# A nanobody against a bacterial DUF7352 domain-containing protein

A lysine projects from one strand of the binding site on this target, a bacterial DUF7352 domain-containing protein, presenting a charged tip on a long hydrocarbon stem. No experiments lie behind this account: structures and binding outcomes alike are computed.

Target sequence: MSRAVWKFVLTPKCTISMPEGAELLHVAAQGGEVCLWALVNPERPVETRRFRAFGTGHAIPAGLSLRFVGTALLAGGALVFHVFEERGQ

Starting nanobody sequence: QVQLAETGGGLVQPGGARTLSCAASESISSFDSVGWYRQAPGKPRELVAEIYGDEPWFYGDSLKGRFTISRDNAANTVNLQMNNLAPEDTALYYCNAEYIGKYSVEDYWGQGTQVTVSS

Predicted starting complex, target first:
Amino acid sequence: MSRAVWKFVLTPKCTISMPEGAELLHVAAQGGEVCLWALVNPERPVETRRFRAFGTGHAIPAGLSLRFVGTALLAGGALVFHVFEERGQ
Amino acid sequence: QVQLAETGGGLVQPGGARTLSCAASESISSFDSVGWYRQAPGKPRELVAEIYGDEPWFYGDSLKGRFTISRDNAANTVNLQMNNLAPEDTALYYCNAEYIGKYSVEDYWGQGTQVTVSS
């Protein structure tokens, strides 16, 4: 019934199970982790969504279909992760 | 020391098929992700397909559903089945295997296997 905001912990390459149709809200560091918050309807069936994080200046492989989500800064800004959702084509 | 080996390359006629196999000196199933890349002369290396855990993912519109990636746990390999090959698929094909950490990806590369599609 009610929608809620859920937090997901990311790694530089990962898949995340989310309720279908989740709206991605924000990416930030929390407690030494790269986190993603999304608006979900918990009653919806889960689906798998894929994420990649790249550092500033790091090469991104050709042929990927990426949608930018956000950037997280860790270690006082010394670690920077640009988070993308990867779409299948 | 992890070492990867690719097999299955060679010369193939247009429309033909090939299966490439990637094996590791350690178990290939211990890696979080295994992918196949290719590099044609004068082009950047590109990701073709990968398997994350048991979930396959394919890259590039040029593949047009012609490629399949799978684990063969009995053989301890990750295989790339390529069908309906065309001259633009001519490339050196590399296996890449990854351990995915909290903040980084540690990866290993094979030396590559050549696939040549000619008339």

That lysine, target K13, initially forms salt bridges with binder E50 in the CDR2 loop and E98 in CDR3. Each mutant is built from and compared with the parent sequence, meaning the best design so far. Its mutations are carried forward only where stated.

Mutant 1. F58L changes a CDR2 residue with no lasting target contact, and I100V shortens a CDR3 side chain resting on target K13. In the model, it seems that this pair is favorable to binding, and the mutant becomes the parent sequence. V100 still meets target K13 and L58 remains unengaged, while binder Y59 gains a hydrogen bond to target R50, and binder K64 one to the backbone of target Q89. The benefit may therefore be indirect.

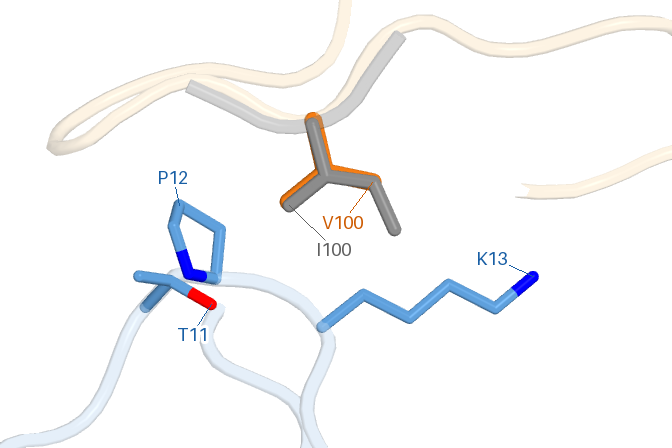
I100V beside target T11, P12 and K13, with the old side chain gray, the new one orange and target residues blue. The close-ups each come from a single predicted structure, whose polar contacts are dashed; the text counts only contacts that most of the models share.

Mutant 2. Y52W enlarges a CDR2 ring that lies along target K13, C14 and T15 and hydrogen-bonds to the K13 backbone. In CDR3, K102L replaces a lysine that grazes the target, and Y103Q replaces a tyrosine that rests on target L74 and F81 and hydrogen-bonds to the G32 backbone. These mutations in the binder greatly weaken predicted binding. W52 loses its hydrogen bond, while Q103 keeps its own but leaves target F81. Either loss could contribute.

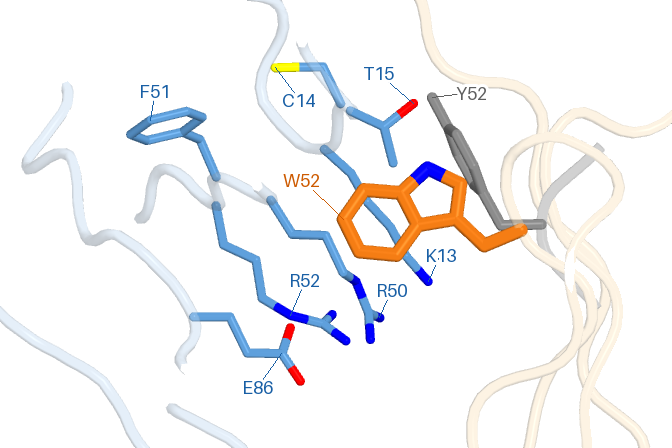
Y52W with target K13, C14, T15 and R50.

Mutant 3. Y52T and Y59L remove two CDR2 rings, the first lying along target K13 to T15, the second hydrogen-bonding to target R50, R52 and E86. What is modeled here appears to impair binding. T52 finds a hydrogen bond to target R50, but L59 only rests against target G63, and binder E50 loses its salt bridge to target R52. A thinner polar network is the likely cost.

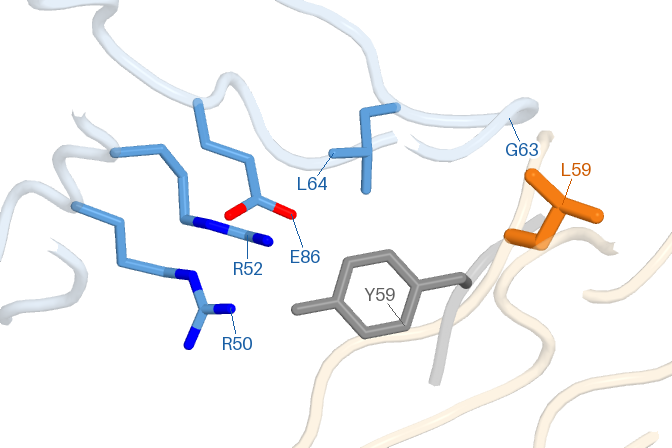
Y59L with target R50, R52, G63, L64 and E86.

Mutant 4. Y103T shortens the CDR3 residue spanning target G32, L74 and F81, and S104R enlarges a neighbor that brushes target P12. What the pair does to predicted binding is weaken it sharply. Both new side chains make only glancing contact. Threonine has a hydroxyl too, but is probably too short to reach the target backbone or cover the hydrophobic patch.

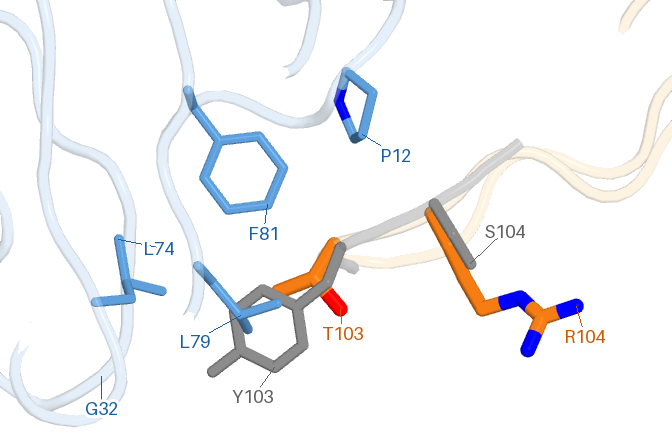
Y103T and S104R with target P12, G32, L74 and F81.

Mutant 5. Y103N replaces the same tyrosine on target L74 and F81, while V105Y adds a ring where CDR3 skims target P12 and K13. Computed binding under these mutations is severely impaired. No reliable placement of the binder emerges, so new contacts cannot be read. A tyrosine two positions along apparently does not stand in for the original.

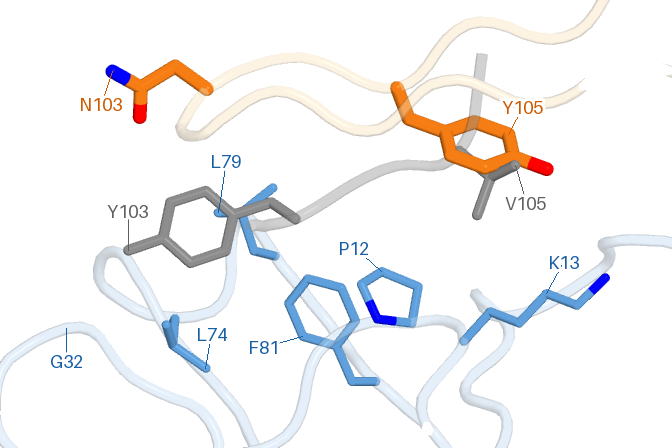
Y103N and V105Y overlaid on the parent's pose, with target P12, K13, L74 and F81.

Mutant 6. E98N and V100P alter two CDR3 partners of target K13, one pairing with its charge and one lying against it. If the binder undergoes both, the complex is expected to form far less readily. The resulting arrangement is uncertain. Asparagine cannot form a salt bridge and proline restricts the backbone, so either could be responsible.

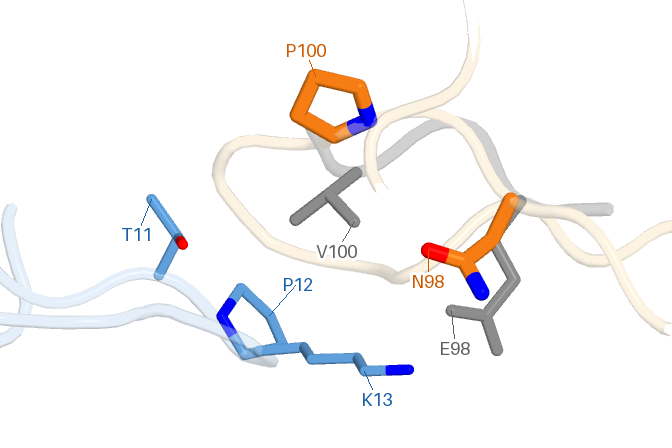
V100P and E98N with target T11, P12 and K13.

Mutant 7. In CDR2, E50L removes an acid paired with target K13, R50 and R52, and Y59V removes a hydrogen-bonding partner of target R50, R52 and E86. It seems that these mutations, placed in the parent sequence, are highly unfavorable to predicted binding. The model offers no trustworthy complex, but two hydrocarbon side chains plausibly leave this charged surface short of partners.

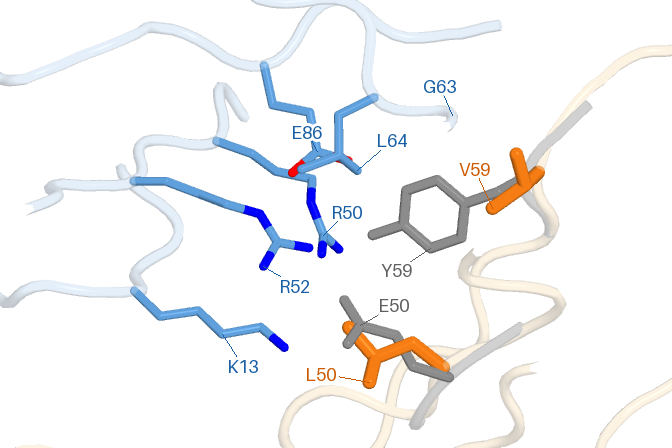
Y59V and E50L overlaid on the parent's pose, with target K13, R50, R52 and E86.

Mutant 8. E55L changes a CDR2 residue without a regular partner, W57F trims a ring against target R50 and G88, and Y103H changes the ring on target L74 and F81. This trio in the binder greatly weakens modeled binding. With the binder's position unresolved, contacts cannot explain why, although the smaller, more polar histidine may suit the hydrophobic patch poorly.

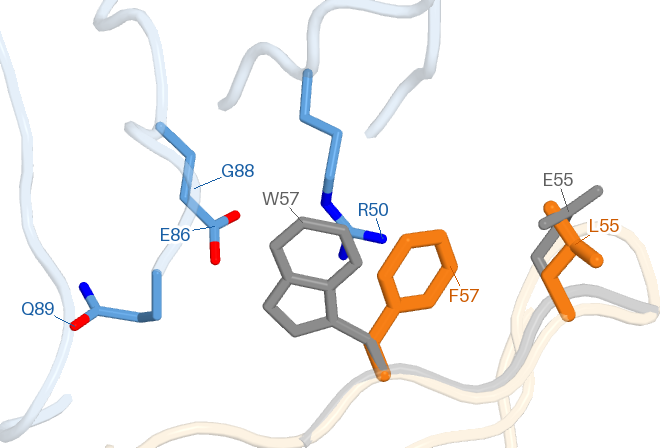
W57F and E55L overlaid on the parent's pose, with target R50, E86, G88 and Q89.

Mutant 9. E50Y replaces the acid facing target K13, R50 and R52, and Y103N replaces the ring on target L74 and F81. This combination is modeled, and it appears to impair binding severely. No dependable geometry results. The likely trouble is losing charge pairing and hydrophobic cover at once.

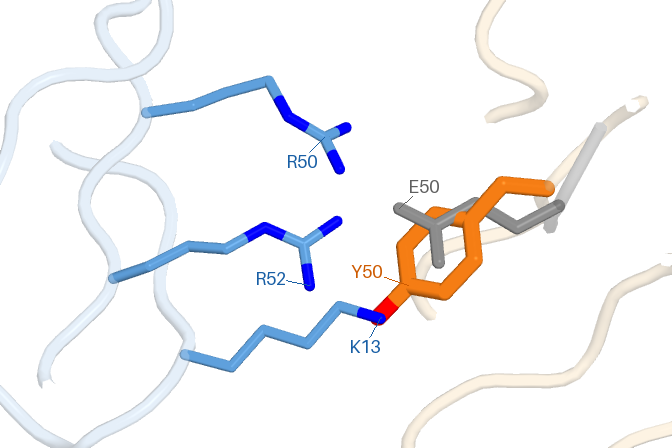
E50Y overlaid on the parent's pose, with target K13, R50 and R52.

Mutant 10. K102Y, Y103R and S104E rewrite a CDR3 stretch whose middle residue engages target G32, L74 and F81 while its neighbors skim target P12. What they do to computed binding is weaken it greatly. Y102 hydrogen-bonds to the backbone of target L10 and meets T11, P12, V34 and F81, but binder R103 and E104 find no stable partner. Binder Y52 also loses its bond to target K13. The new contacts apparently cannot repay those lost.

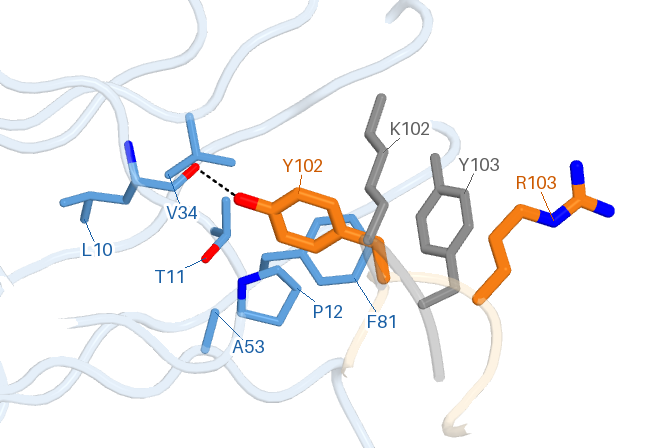
K102Y and Y103R with target L10, T11, P12, V34 and F81, the parent overlaid on the mutant's pose.

Mutant 11. V100L lengthens the CDR3 side chain against target K13, and Y103K puts a charge where tyrosine meets target L74 and F81. Predicted binding under this pair is heavily impaired. The new contacts cannot be trusted. Lysine seems a poor match for that nonpolar patch, though the leucine may also contribute.

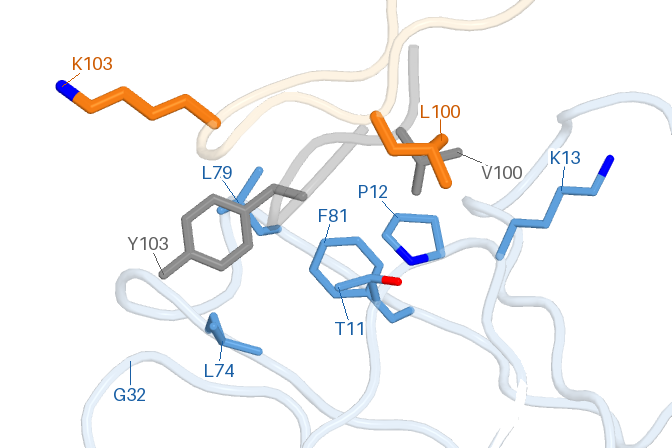
Y103K and V100L overlaid on the parent's pose, with target K13, G32, L74 and F81.

Mutant 12. E50P and Y52L change two CDR2 partners of target K13, which bind its charge and its backbone respectively. With both, the complex is predicted to form much less readily. The model settles on no clear arrangement. Proline removes the charge and may distort the binder's strand, while leucine lacks a hydrogen-bonding side chain.

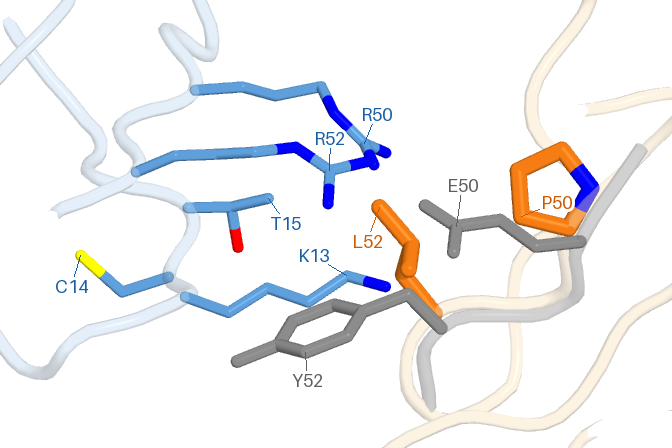
Y52L and E50P overlaid on the parent's pose, with target K13, C14, T15, R50 and R52.

Mutant 13. V105I adds a carbon to a CDR3 residue that just reaches target P12 and K13, and D107S changes one with no persistent contact. It seems that the pair is favorable to computed binding, and both join the parent sequence. I105 now sits against target P12. In the binder's framework, Y37 meets target P61, and L47 makes a backbone hydrogen bond with target A62. Better nonpolar fit is a plausible reason, though neither mutation is tested alone.

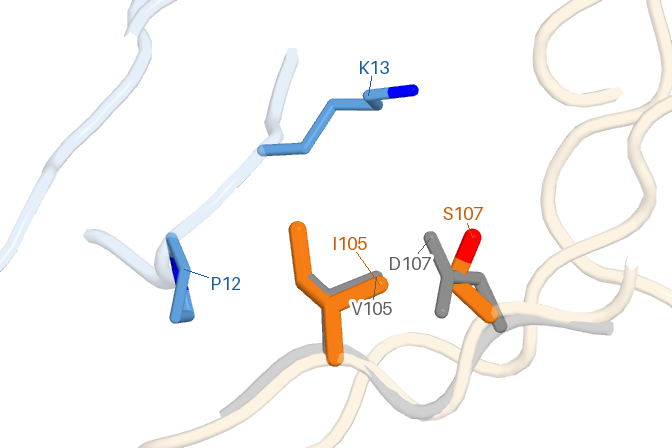
V105I and D107S with target P12 and K13.

Mutant 14. E55G removes a CDR2 side chain that grazes target T48, and E98L removes the CDR3 acid paired with target K13. These mutations in the binder sharply weaken predicted binding. No credible placement is found. As in mutant 6, the acid at binder position 98 is gone, which suggests that its salt bridge matters.

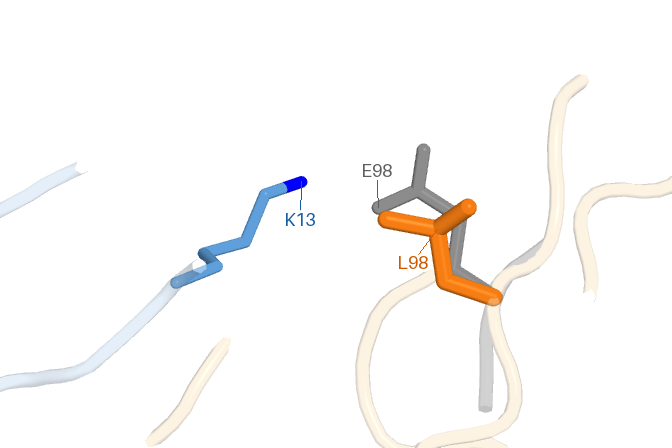
E98L overlaid on the parent's pose, with target K13.

Mutant 15. Y52Q replaces the ring along target K13 to T15, W57S replaces the ring on target R50 and G88, and G101F adds one in CDR3 near target T11 and P12. What is modeled in this case appears to enhance binding, and all three enter the parent sequence. Q52 stays against target K13 and hydrogen-bonds to target R50, while S57 and F101 make only light contact. Binder E50 loses its salt bridges to both target arginines, but binder R45, L47 and E55 gain contacts with target A62, L64 and T15 respectively. The gain may come from the whole interface resettling.

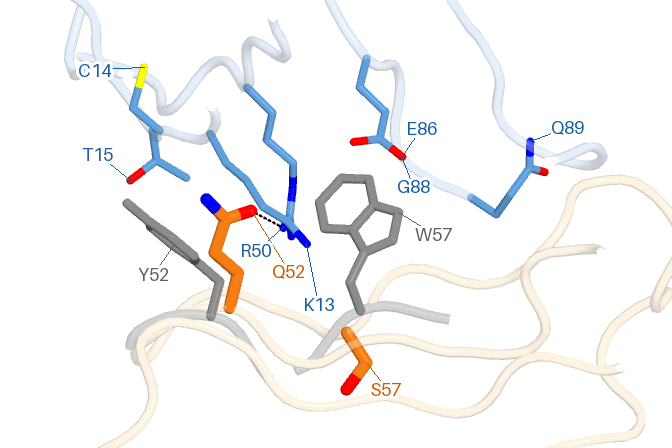
Y52Q and W57S with target K13, C14, T15, R50 and G88.

Mutant 16. S33G removes a CDR1 side chain at a position hydrogen-bonded to target K13, and E55G removes one now resting on target T15 and T48. What this does to modeled binding is weaken it greatly. G33 loses touch with the target, G55 only skims target R50, and binder Q52 shifts its hydrogen bond from target R50 to the K13 backbone. Lost contacts and added flexibility could both play a part.

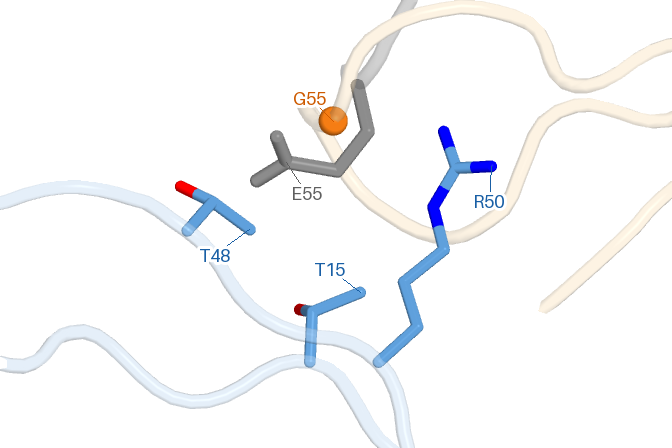
E55G with target T15, T48 and R50.

Mutant 17. In CDR2, E55V replaces the glutamate on target T15 and T48, and L58F restores the original ring at a position now against target E86 and G88. Binding under these mutations is predicted to be strongly impaired. V55 holds no contact, F58 moves to target L64, and the framework loses its contact with target P61 and a hydrogen bond to A62. The bulkier ring may unseat the binder, though the loss of E55 could matter as much.

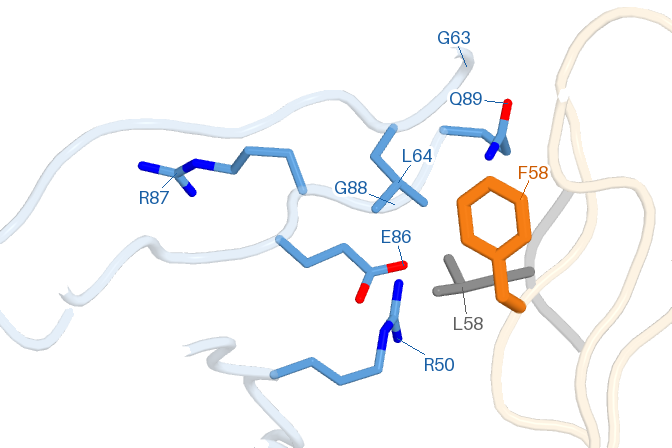
L58F with target L64, E86 and G88.

Mutant 18. E50N neutralizes the acid that pairs with target K13 and lies near target E86, while Y103G deletes the side chain reaching target G32, L74 and F81. If the binder undergoes both, its complex is expected to form far less readily. The geometry is unresolved, but any relief of repulsion from target E86 seems outweighed by the interactions removed.

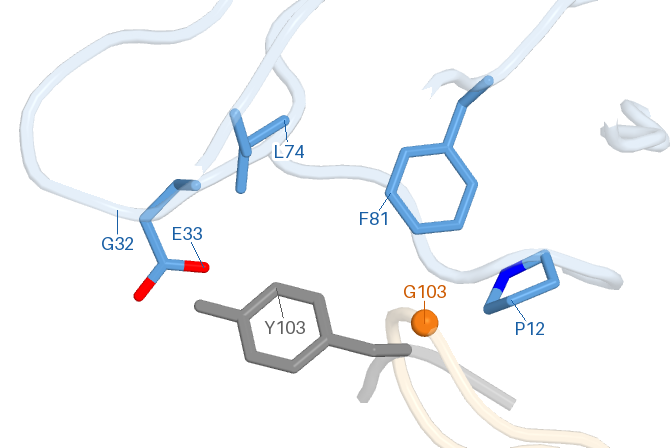
Y103G overlaid on the parent's pose, with target G32, L74 and F81.

The best design overall is mutant 15, predicted to bind far better than the start, with a confidently modeled interface. It carries Y52Q, W57S, F58L, I100V, G101F, V105I and D107S.

Final sequence: QVQLAETGGGLVQPGGARTLSCAASESISSFDSVGWYRQAPGKPRELVAEIQGDEPSLYGDSLKGRFTISRDNAANTVNLQMNNLAPEDTALYYCNAEYVFKYSIESYWGQGTQVTVSS

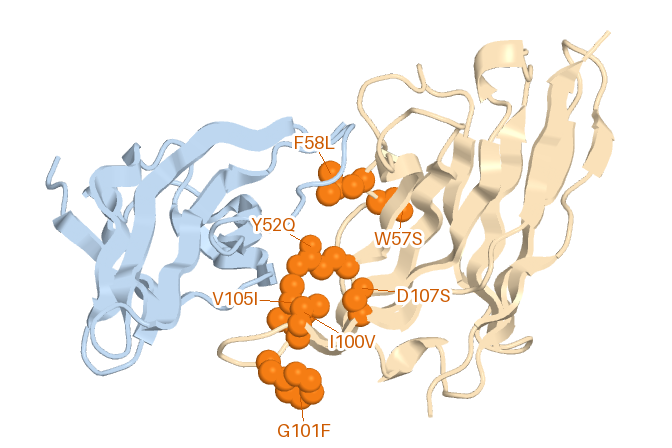
The whole final complex, with the target pale blue, the binder pale orange and side chains that differ from the start as orange spheres.

Every mutant combines mutations, so what this target wants at any one position is an inference. The predictions favor surrounding target K13, with binder acids at 50 and 98, a hydrogen-bonding serine at 33, and aliphatic side chains at 100 and 105, the latter also reaching target P12. They also favor tyrosine at binder position 103, which can both cover target L74 and F81 and hydrogen-bond to the G32 backbone.

In CDR2, the favored combination is Q52 bonding to target R50, E55 against target T15 and T48, and L58 against target E86 and G88. Large rings at binder positions 52 and 57 are dispensable in that setting, where the framework pairs its backbone with target A62. The predictions argue against removing the binder's acids at 50, 55 or 98, introducing glycine or proline at contact positions, and trading Y103 for a smaller or charged residue.